# Building an interface on a bacterial thioesterase

Let's begin with a phenylalanine. It sits near the end of a target strand, where a strand and a helix of our 81-residue minibinder both reach it. The target is a bacterial acyl-CoA thioesterase of the YbgC/FadM family. Every structure and every verdict on binding here comes from prediction, with nothing measured.

The target sequence: MQIRIYYEDTDCMGIVYHTNYLKYCERARSEMFFSADKKEFLEEYNFVLREVKAVFKSPARLGDLIDVKTKYLNYDKYCIYLEQELYKEQLLLFKAQIKLAVTKDNKLFAIDDKILSLFKEK

The starting binder: GPELEFTINLVDPESAADQIIAAFKDMVEFSKEHNLGEDDVSEMFGFLAGLADELPEKNARKAMKALEKLNKKRIAEIRAN

Predicted structure:
């Protein structure tokens, strides 16, 4: 998924506003459901951020075209583990390992093959 | 190049707020050690502020107050050099 960095994404110094990297990652995760025509999963389940392990390499700037890559790593009973990376061309700017808990009706939901298929096939 | 890595566990909101604050303190020291500029510090502030916003309001305000104070101080130090 690609995102252009505009003025609204940056402060007066051209630095990307706080929260934006997480928003870019979240959009990329949501886009996995939309591109698979599985929008109904977002209505049925919540994917809740439980843990982030992040590495910052270089900042994004005004006018950059950022490619957000999402990779499935593994899962356990209630959580899916993803790696998300932000690239400017071939330069890695940011890397995060994401732990998402799955809930339904505000209760932890044991991950099944239906949910796994959304992440594994990407 | 030097890299800063940290892990934030968001399960317990009070612990998560403390971890977020600690991570930014580590970023501040890292920025001094490696002579990083405003861009790097502001980006880390933005990321950690975003994680803080995932917390309940009480915990988010605690984390944000601390992050803003640390960020303002560090940016002023960078600009003075």
């Amino acid at each position: 998924m690609q995102i252009r960095i505009y003025y609204e994404d940056t402060d007066c110094m051209g630095i990307v506003y706080h929260t934006n990297y997480l928003k870019y990652c979240e959009r990329a995760r949501s886009e996995m459901f939309f591109s698979a025509d599985k929008k109904e999963f977002l209505e049925e389940y919540n994917f809740v951020l439980r843990e982030v392990k992040a590495v910052f390499k270089s900042p994004a700037r005004l006018g950059d075209l950022i490619d957000v890559k999402t990779k499935y790593l593994n899962y356990d009973k209630y959580c899916i583990y993803l790696e998300q990376e932000l690239y400017k061309e071939q330069l890695l700017l940011f890397k995060a390992q994401i732990k998402l808990a799955v809930t339904k009706d505000n209760k932890l939901f044991a991950i099944d093959d239906k949910i796994l298929s959304l992440f594994k096939e990407k | 190049g030097p890299e800063l890595e940290f892990t934030i566990n968001l399960v317990d909101p009070e612990s998560a707020a403390d971890q977020i604050i600690a991570a930014f303190k580590d970023m501040v020291e890292f920025s001094k050690e490696h002579n990083l500029g405003e861009d790097d510090v502001s980006e880390m502030f933005g990321f950690l502020a975003g994680l803080a916003d995932e917390l309940p309001e009480k915990n988010a305000r605690k984390a944000m107050k601390a992050l803003e104070k640390l960020n303002k101080k560090r940016i002023a130090e960078i600009r003075a050099n």

That phenylalanine is target F56. The binder's first strand pairs with the target strand leading up to it, while the binder's second helix lies across target I15, H18, Y21, L22 and P59. We compare each variant with the reference, the best design so far, and its replacements carry forward only if it becomes the new reference.

## The paired strands and their surroundings

We start with F6I/I8R. Binder F6 rests against target A54 and F56 and makes a backbone hydrogen bond with A54, while binder I8 makes one with target V52. The modelled interaction gets much weaker, and the binder cannot be placed reliably. Lost aromatic packing or a charge near hydrophobic residues could be responsible, but we cannot separate the two.

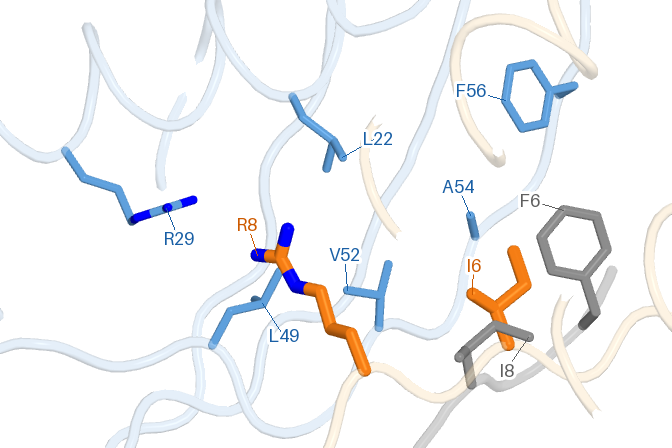
F6I/I8R is laid onto the reference pose near target V52, A54 and F56, with old side chains in gray, new ones in orange and target residues in blue. These views use one predicted model apiece and draw its polar contacts as dashes; the text goes by what most predictions agree on, which may be fewer bonds.

Next is N9Q, at a binder asparagine that only grazes target R50 and E51. The strength of the modelled interaction hardly moves, and we keep the reference. The longer glutamine reaches E51 and hydrogen bonds to it, but binder E5 loses its salt bridge to target K53 and binder F45 leaves target H18. Gains and losses may cancel.

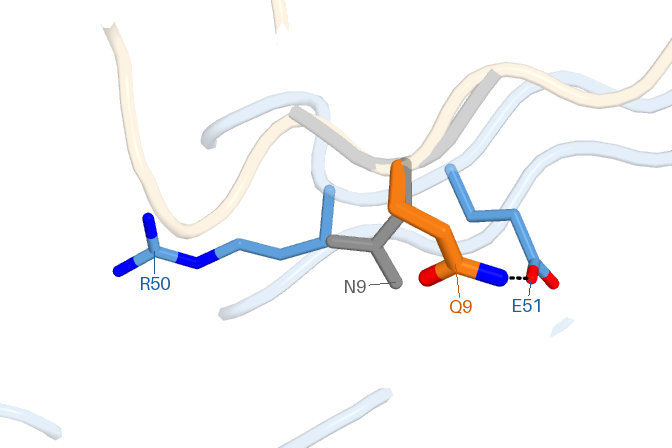
N9Q is shown beside target R50 and E51.

L4I/G46K changes both strand and helix. Binder L4 brushes target A54, V55 and F56, and binder G46 shares a backbone hydrogen bond with target T19. The result is a weaker modelled interaction, with no dependable pose. A long, charged lysine may fit poorly against the target loop, though the isoleucine could also contribute.

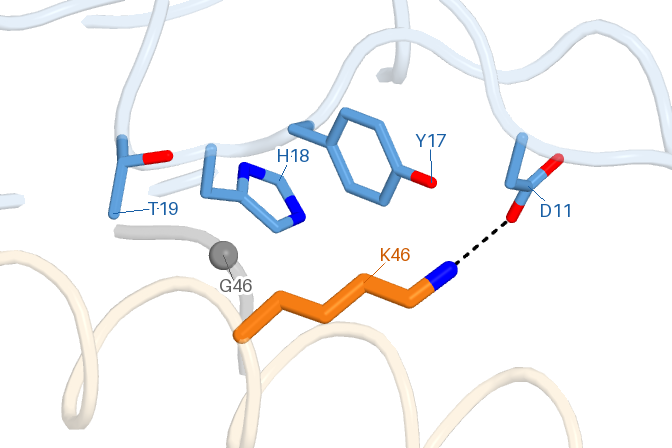
G46K is shown with target D11, Y17, H18 and T19.

Now consider G1S/L4F. Binder G1 has no lasting contact with the target, and L4 has only the light touch we just saw. The modelled interaction becomes much stronger, and this is our new reference. S1 remains free, but F4 makes a backbone hydrogen bond with target F56. Binder V11 also meets target R50, and binder F47 meets target Y21. Extended strand pairing is a plausible explanation, although neither replacement is tested alone.

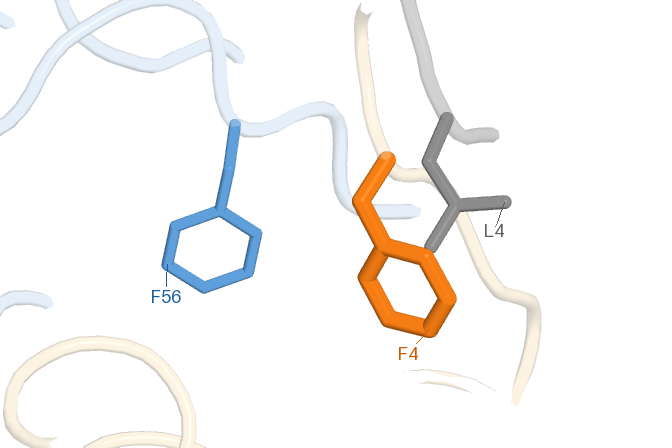
L4F is shown next to target F56.

F6W enlarges the binder ring that lies against target A54 and F56. Here the modelled interaction weakens sharply, leaving no trustworthy pose to inspect. Since this replacement comes alone, we can infer that tryptophan suits the position poorly, probably because its double ring is too bulky.

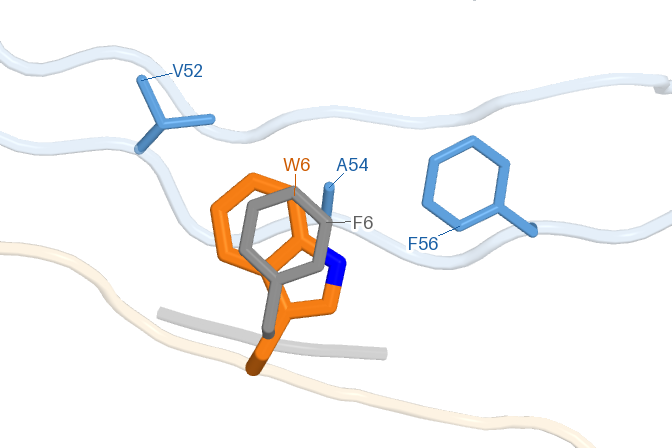
F6W is shown among target V52, A54 and F56.

In E5A/L10Q, binder E5 starts out touching target V55, while binder L10 sits against target L49 and R50 and bonds to the R50 backbone. We get a much weaker modelled interaction. A5 still touches V55, and Q10 keeps its hold on R50, but the contact with L49 disappears. Suspicion falls on the exchange of a hydrophobic leucine for a polar amide.

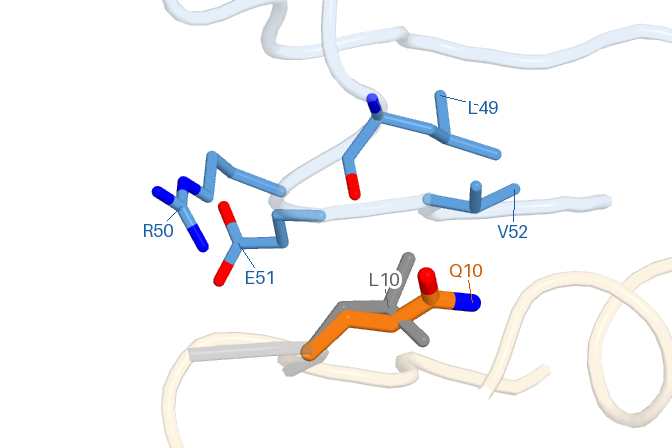
L10Q is shown along target L49, R50, E51 and V52.

## The helix face and the strand beside it

E43T shortens a binder glutamate that touches target T19, Y21 and P59 and hydrogen bonds to Y21. The modelled interaction gets stronger, so T43 joins S1 and F4 in the reference. Threonine lies against target Y21 and F56. Binder D40 now reaches F56 too, while binder F6 and F47 lose touch with it. A compact, uncharged side chain may be more comfortable than a carboxylate beside these two rings.

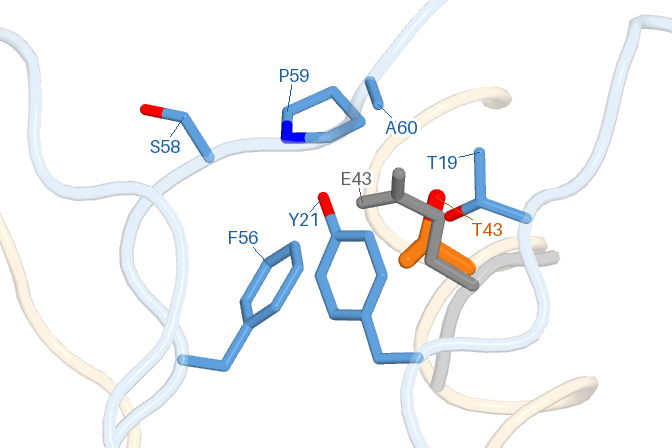
E43T is shown with target T19, Y21, F56 and P59.

Take N9S/D39E. In this reference, binder N9 hydrogen bonds to target E51, and binder D39 contacts target P59 and forms a salt bridge with target R61. The modelled interaction is about as strong as before, and neither replacement is kept. S9 scarcely reaches E51, while E39 preserves the salt bridge and touches target I15 and P59. The bond from position 9 seems dispensable, and either acid appears to serve at 39.

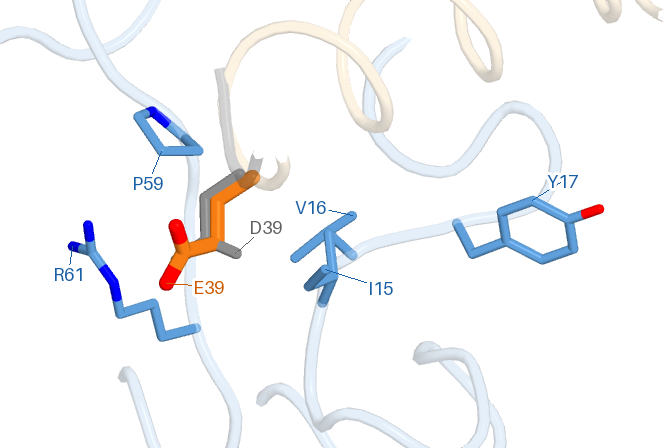
D39E is shown near target I15, P59 and R61.

F6L/E54K replaces binder F6, now resting on target A54, and binder E54, which sits near the like charge of target E26. There is no appreciable change in the modelled interaction, so the reference stands. Yet K54 forms a salt bridge with E26 and touches target L22 and L49, while L6 keeps the backbone bond and contacts target A54 and F56. These attractive contacts do not explain the flat result.

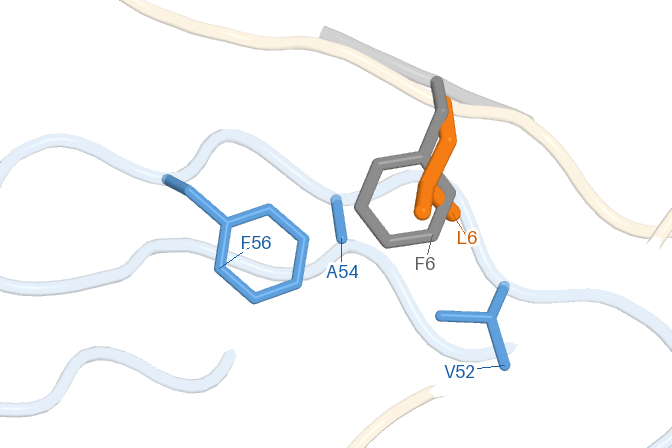
F6L is shown facing target V52, A54 and F56.

With F4V/L10Q we alter both ends of the paired segment: binder F4 bonds to the backbone of target F56, and binder L10 lies against target L49 and R50. The modelled interaction comes out far weaker, and no pose is reliable. This is the second large drop involving L10Q, although the valine may add a cost of its own.

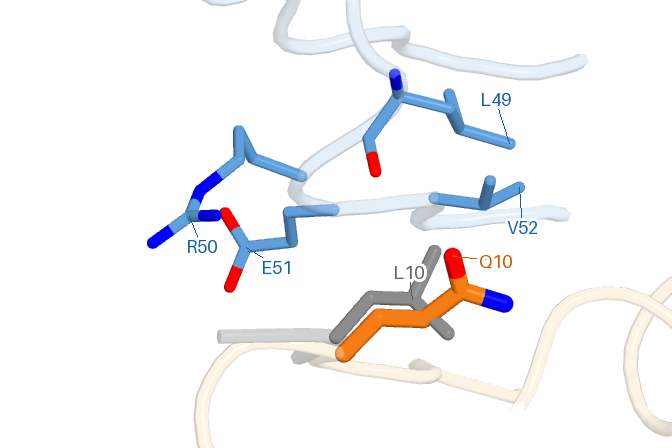
L10Q is shown with the target stretch from L49 to V52.

Back on the helix, D39Y/T43H replaces the binder aspartate paired with target R61 and the binder threonine against target Y21 and F56. The modelled interaction is again much weaker. Y39 touches target I15, and the salt bridge is gone. H43 hydrogen bonds to target D11 and contacts target I15 and H18 instead of the two rings. Losing the charge pair, the ring contacts or both probably outweighs what is gained.

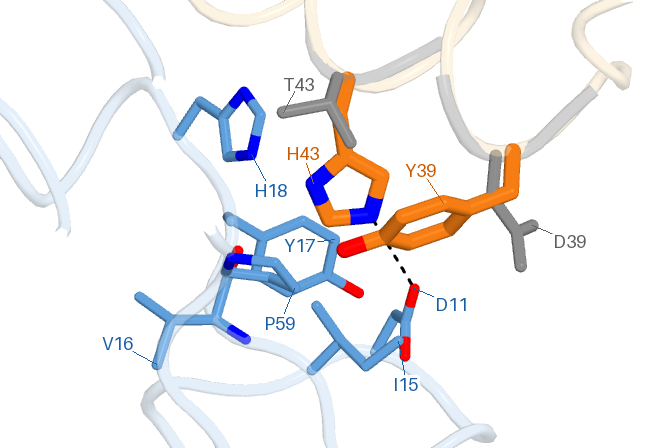
T43H and D39Y are shown near target D11, I15, H18 and P59, with the old binder laid onto the new pose.

L10D, on its own, puts an acid in place of the binder leucine that contacts target L49 and R50. It makes the modelled interaction far weaker. D10 retains the backbone pairing and even adds a hydrogen bond with R50, but it loses L49, and binder T7 loses target E51. Together with both L10Q variants, this suggests that hydrophobic packing here is worth more than an extra polar contact.

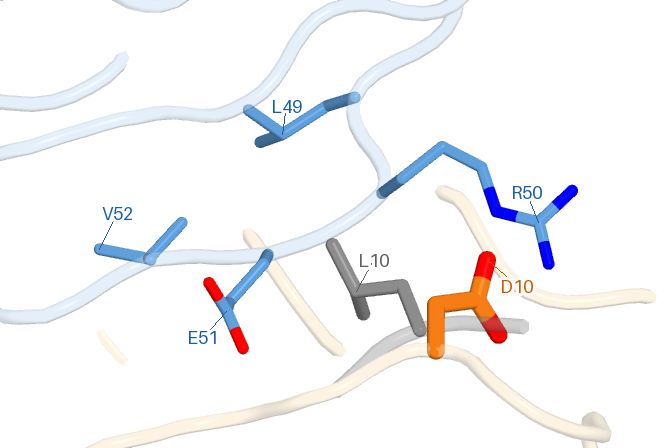
L10D is shown beside target L49, R50, E51 and V52.

## The hydrophobic patch and its rim

We come to M44V/F47Y. Binder M44 touches target F56, and binder F47 sits against target Y21, L22, V52 and F94. The modelled interaction strengthens, and both replacements enter the reference. V44 and Y47 keep the same partners as their predecessors, so the contacts reveal neither the reason nor which replacement matters.

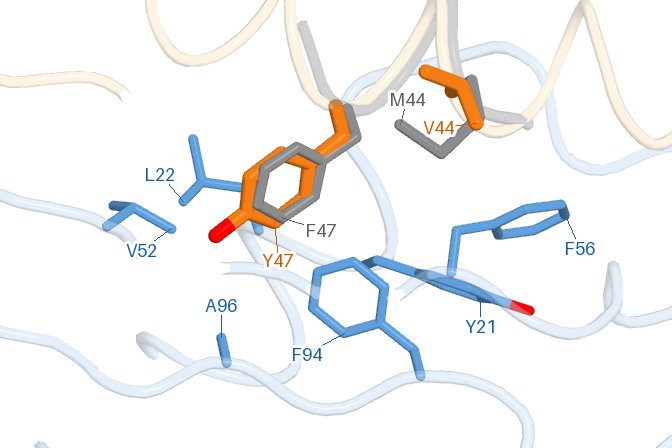
F47Y and M44V are shown with target Y21, L22, V52, F56 and F94.

F6L/D39E combines two replacements we have met separately. Binder F6 rests on target A54, and binder D39 touches target I15 and P59 while pairing with target R61. The modelled interaction holds level, and the reference stays. L6 keeps its backbone bond and adds target F56, and E39 maintains the salt bridge. Both probably preserve enough of the original chemistry to make little difference.

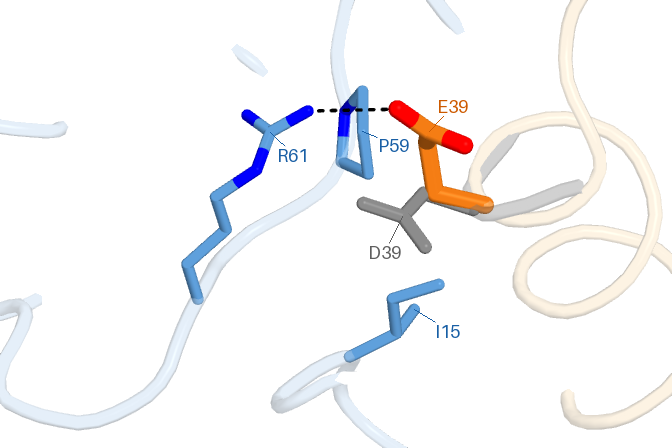
D39E is shown alongside target I15, P59 and R61.

What about N9Q/Y47N? Binder N9 now only skims target R50 and E51, while binder Y47 contacts target Y21, L22, V52 and F94. The modelled interaction is essentially unchanged, and we keep neither replacement. Q9 hydrogen bonds to E51. N47 gives up V52 and F94 but hydrogen bonds to the target backbone at T19, Y21 and L22. The new polar contacts may compensate for the missing ring.

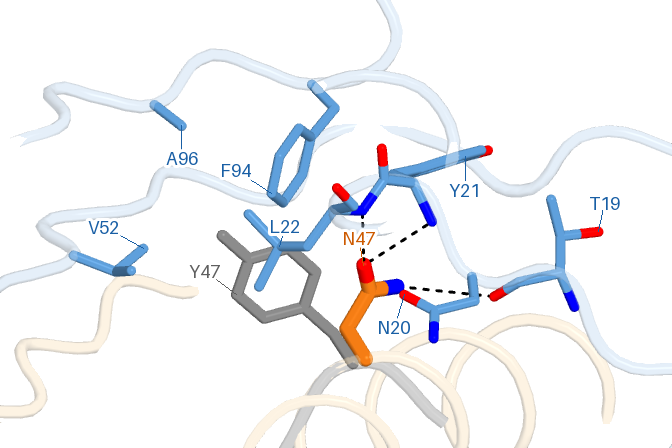
Y47N is shown among target T19, N20, Y21, L22, V52 and F94.

N9R/G46S changes two lightly engaged binder residues, N9 near target R50 and E51, and G46 near target Y17, H18 and T19. We see about the same modelled interaction, so the reference remains. R9 gains a salt bridge with E51, while S46 makes only glancing contact with the loop. Binder T7 loses target K53, one of several shifts that may offset the new charge pair.

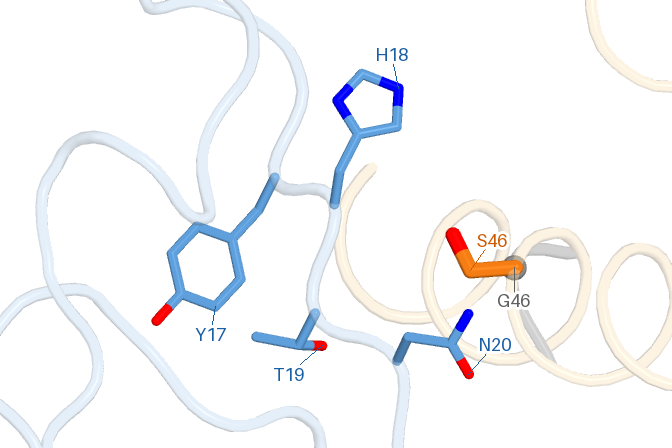
G46S is shown by target Y17, H18, T19 and N20.

G46N puts an amide at that same binder glycine, which just brushes the target loop. The modelled interaction gets neither clearly stronger nor weaker, and glycine stays. N46 hydrogen bonds to the backbone of target H18 and T19. There seems to be room for a small polar side chain, whose new bonds may only repay the cost of shedding water.

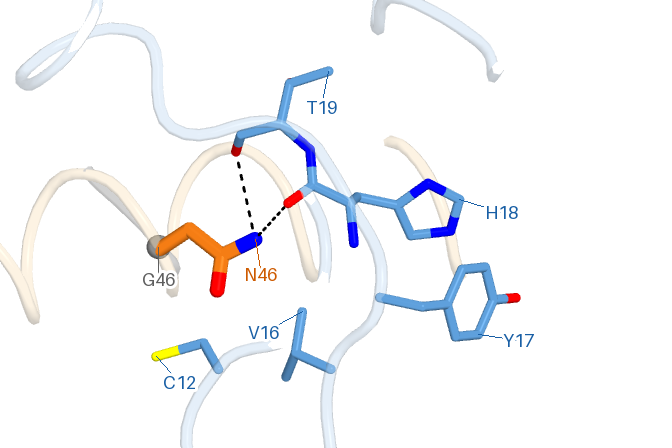
G46N is shown with target V16, Y17, H18 and T19.

## The whole interface

The best design overall carries G1S/L4F/E43T/M44V/F47Y. Its modelled interaction is much stronger than that of the starting binder, and its interface is predicted with confidence.

Its sequence: SPEFEFTINLVDPESAADQIIAAFKDMVEFSKEHNLGEDDVSTVFGYLAGLADELPEKNARKAMKALEKLNKKRIAEIRAN

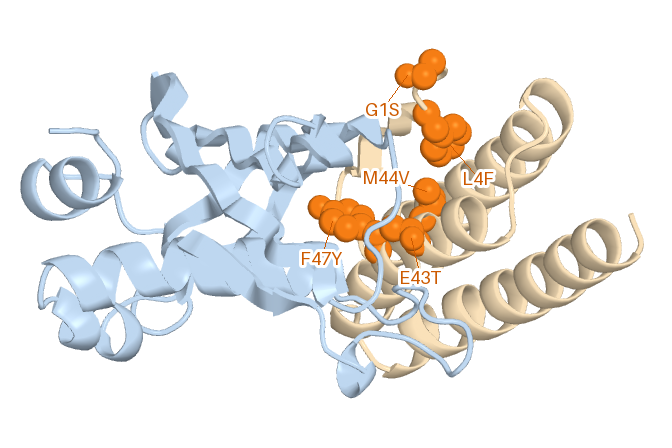
The final complex is shown with the target in pale blue, the binder in pale orange and the side chains that differ from the start as orange spheres.

So what does this target want? The predictions favor a binder whose backbone at positions 4, 6, 8 and 10 pairs with target F56, A54, V52 and R50. Along that segment they favor phenylalanine at 4, phenylalanine or leucine at 6, and a leucine at 10 to cover target L49. Position 9 accepts several polar side chains without a clear predicted gain.

On the binder helix, the predictions favor an acid at 39 facing target R61 and a compact threonine at 43 against target Y21 and F56. Valine at 44 and tyrosine at 47 are favored as a pair, though an asparagine that bonds to the target backbone also appears workable at 47. Glycine, serine and asparagine all fit at 46.

The clearest things to avoid, by these predictions, are tryptophan at 6 and aspartate at 10, with glutamine at 10 also suspect. F6I/I8R, L4I/G46K and D39Y/T43H are disfavored as pairs. Extra hydrogen bonds and salt bridges around the rim bring little predicted benefit, so the priority is to preserve the strand pairing and the well-fitted hydrophobic contacts beside it.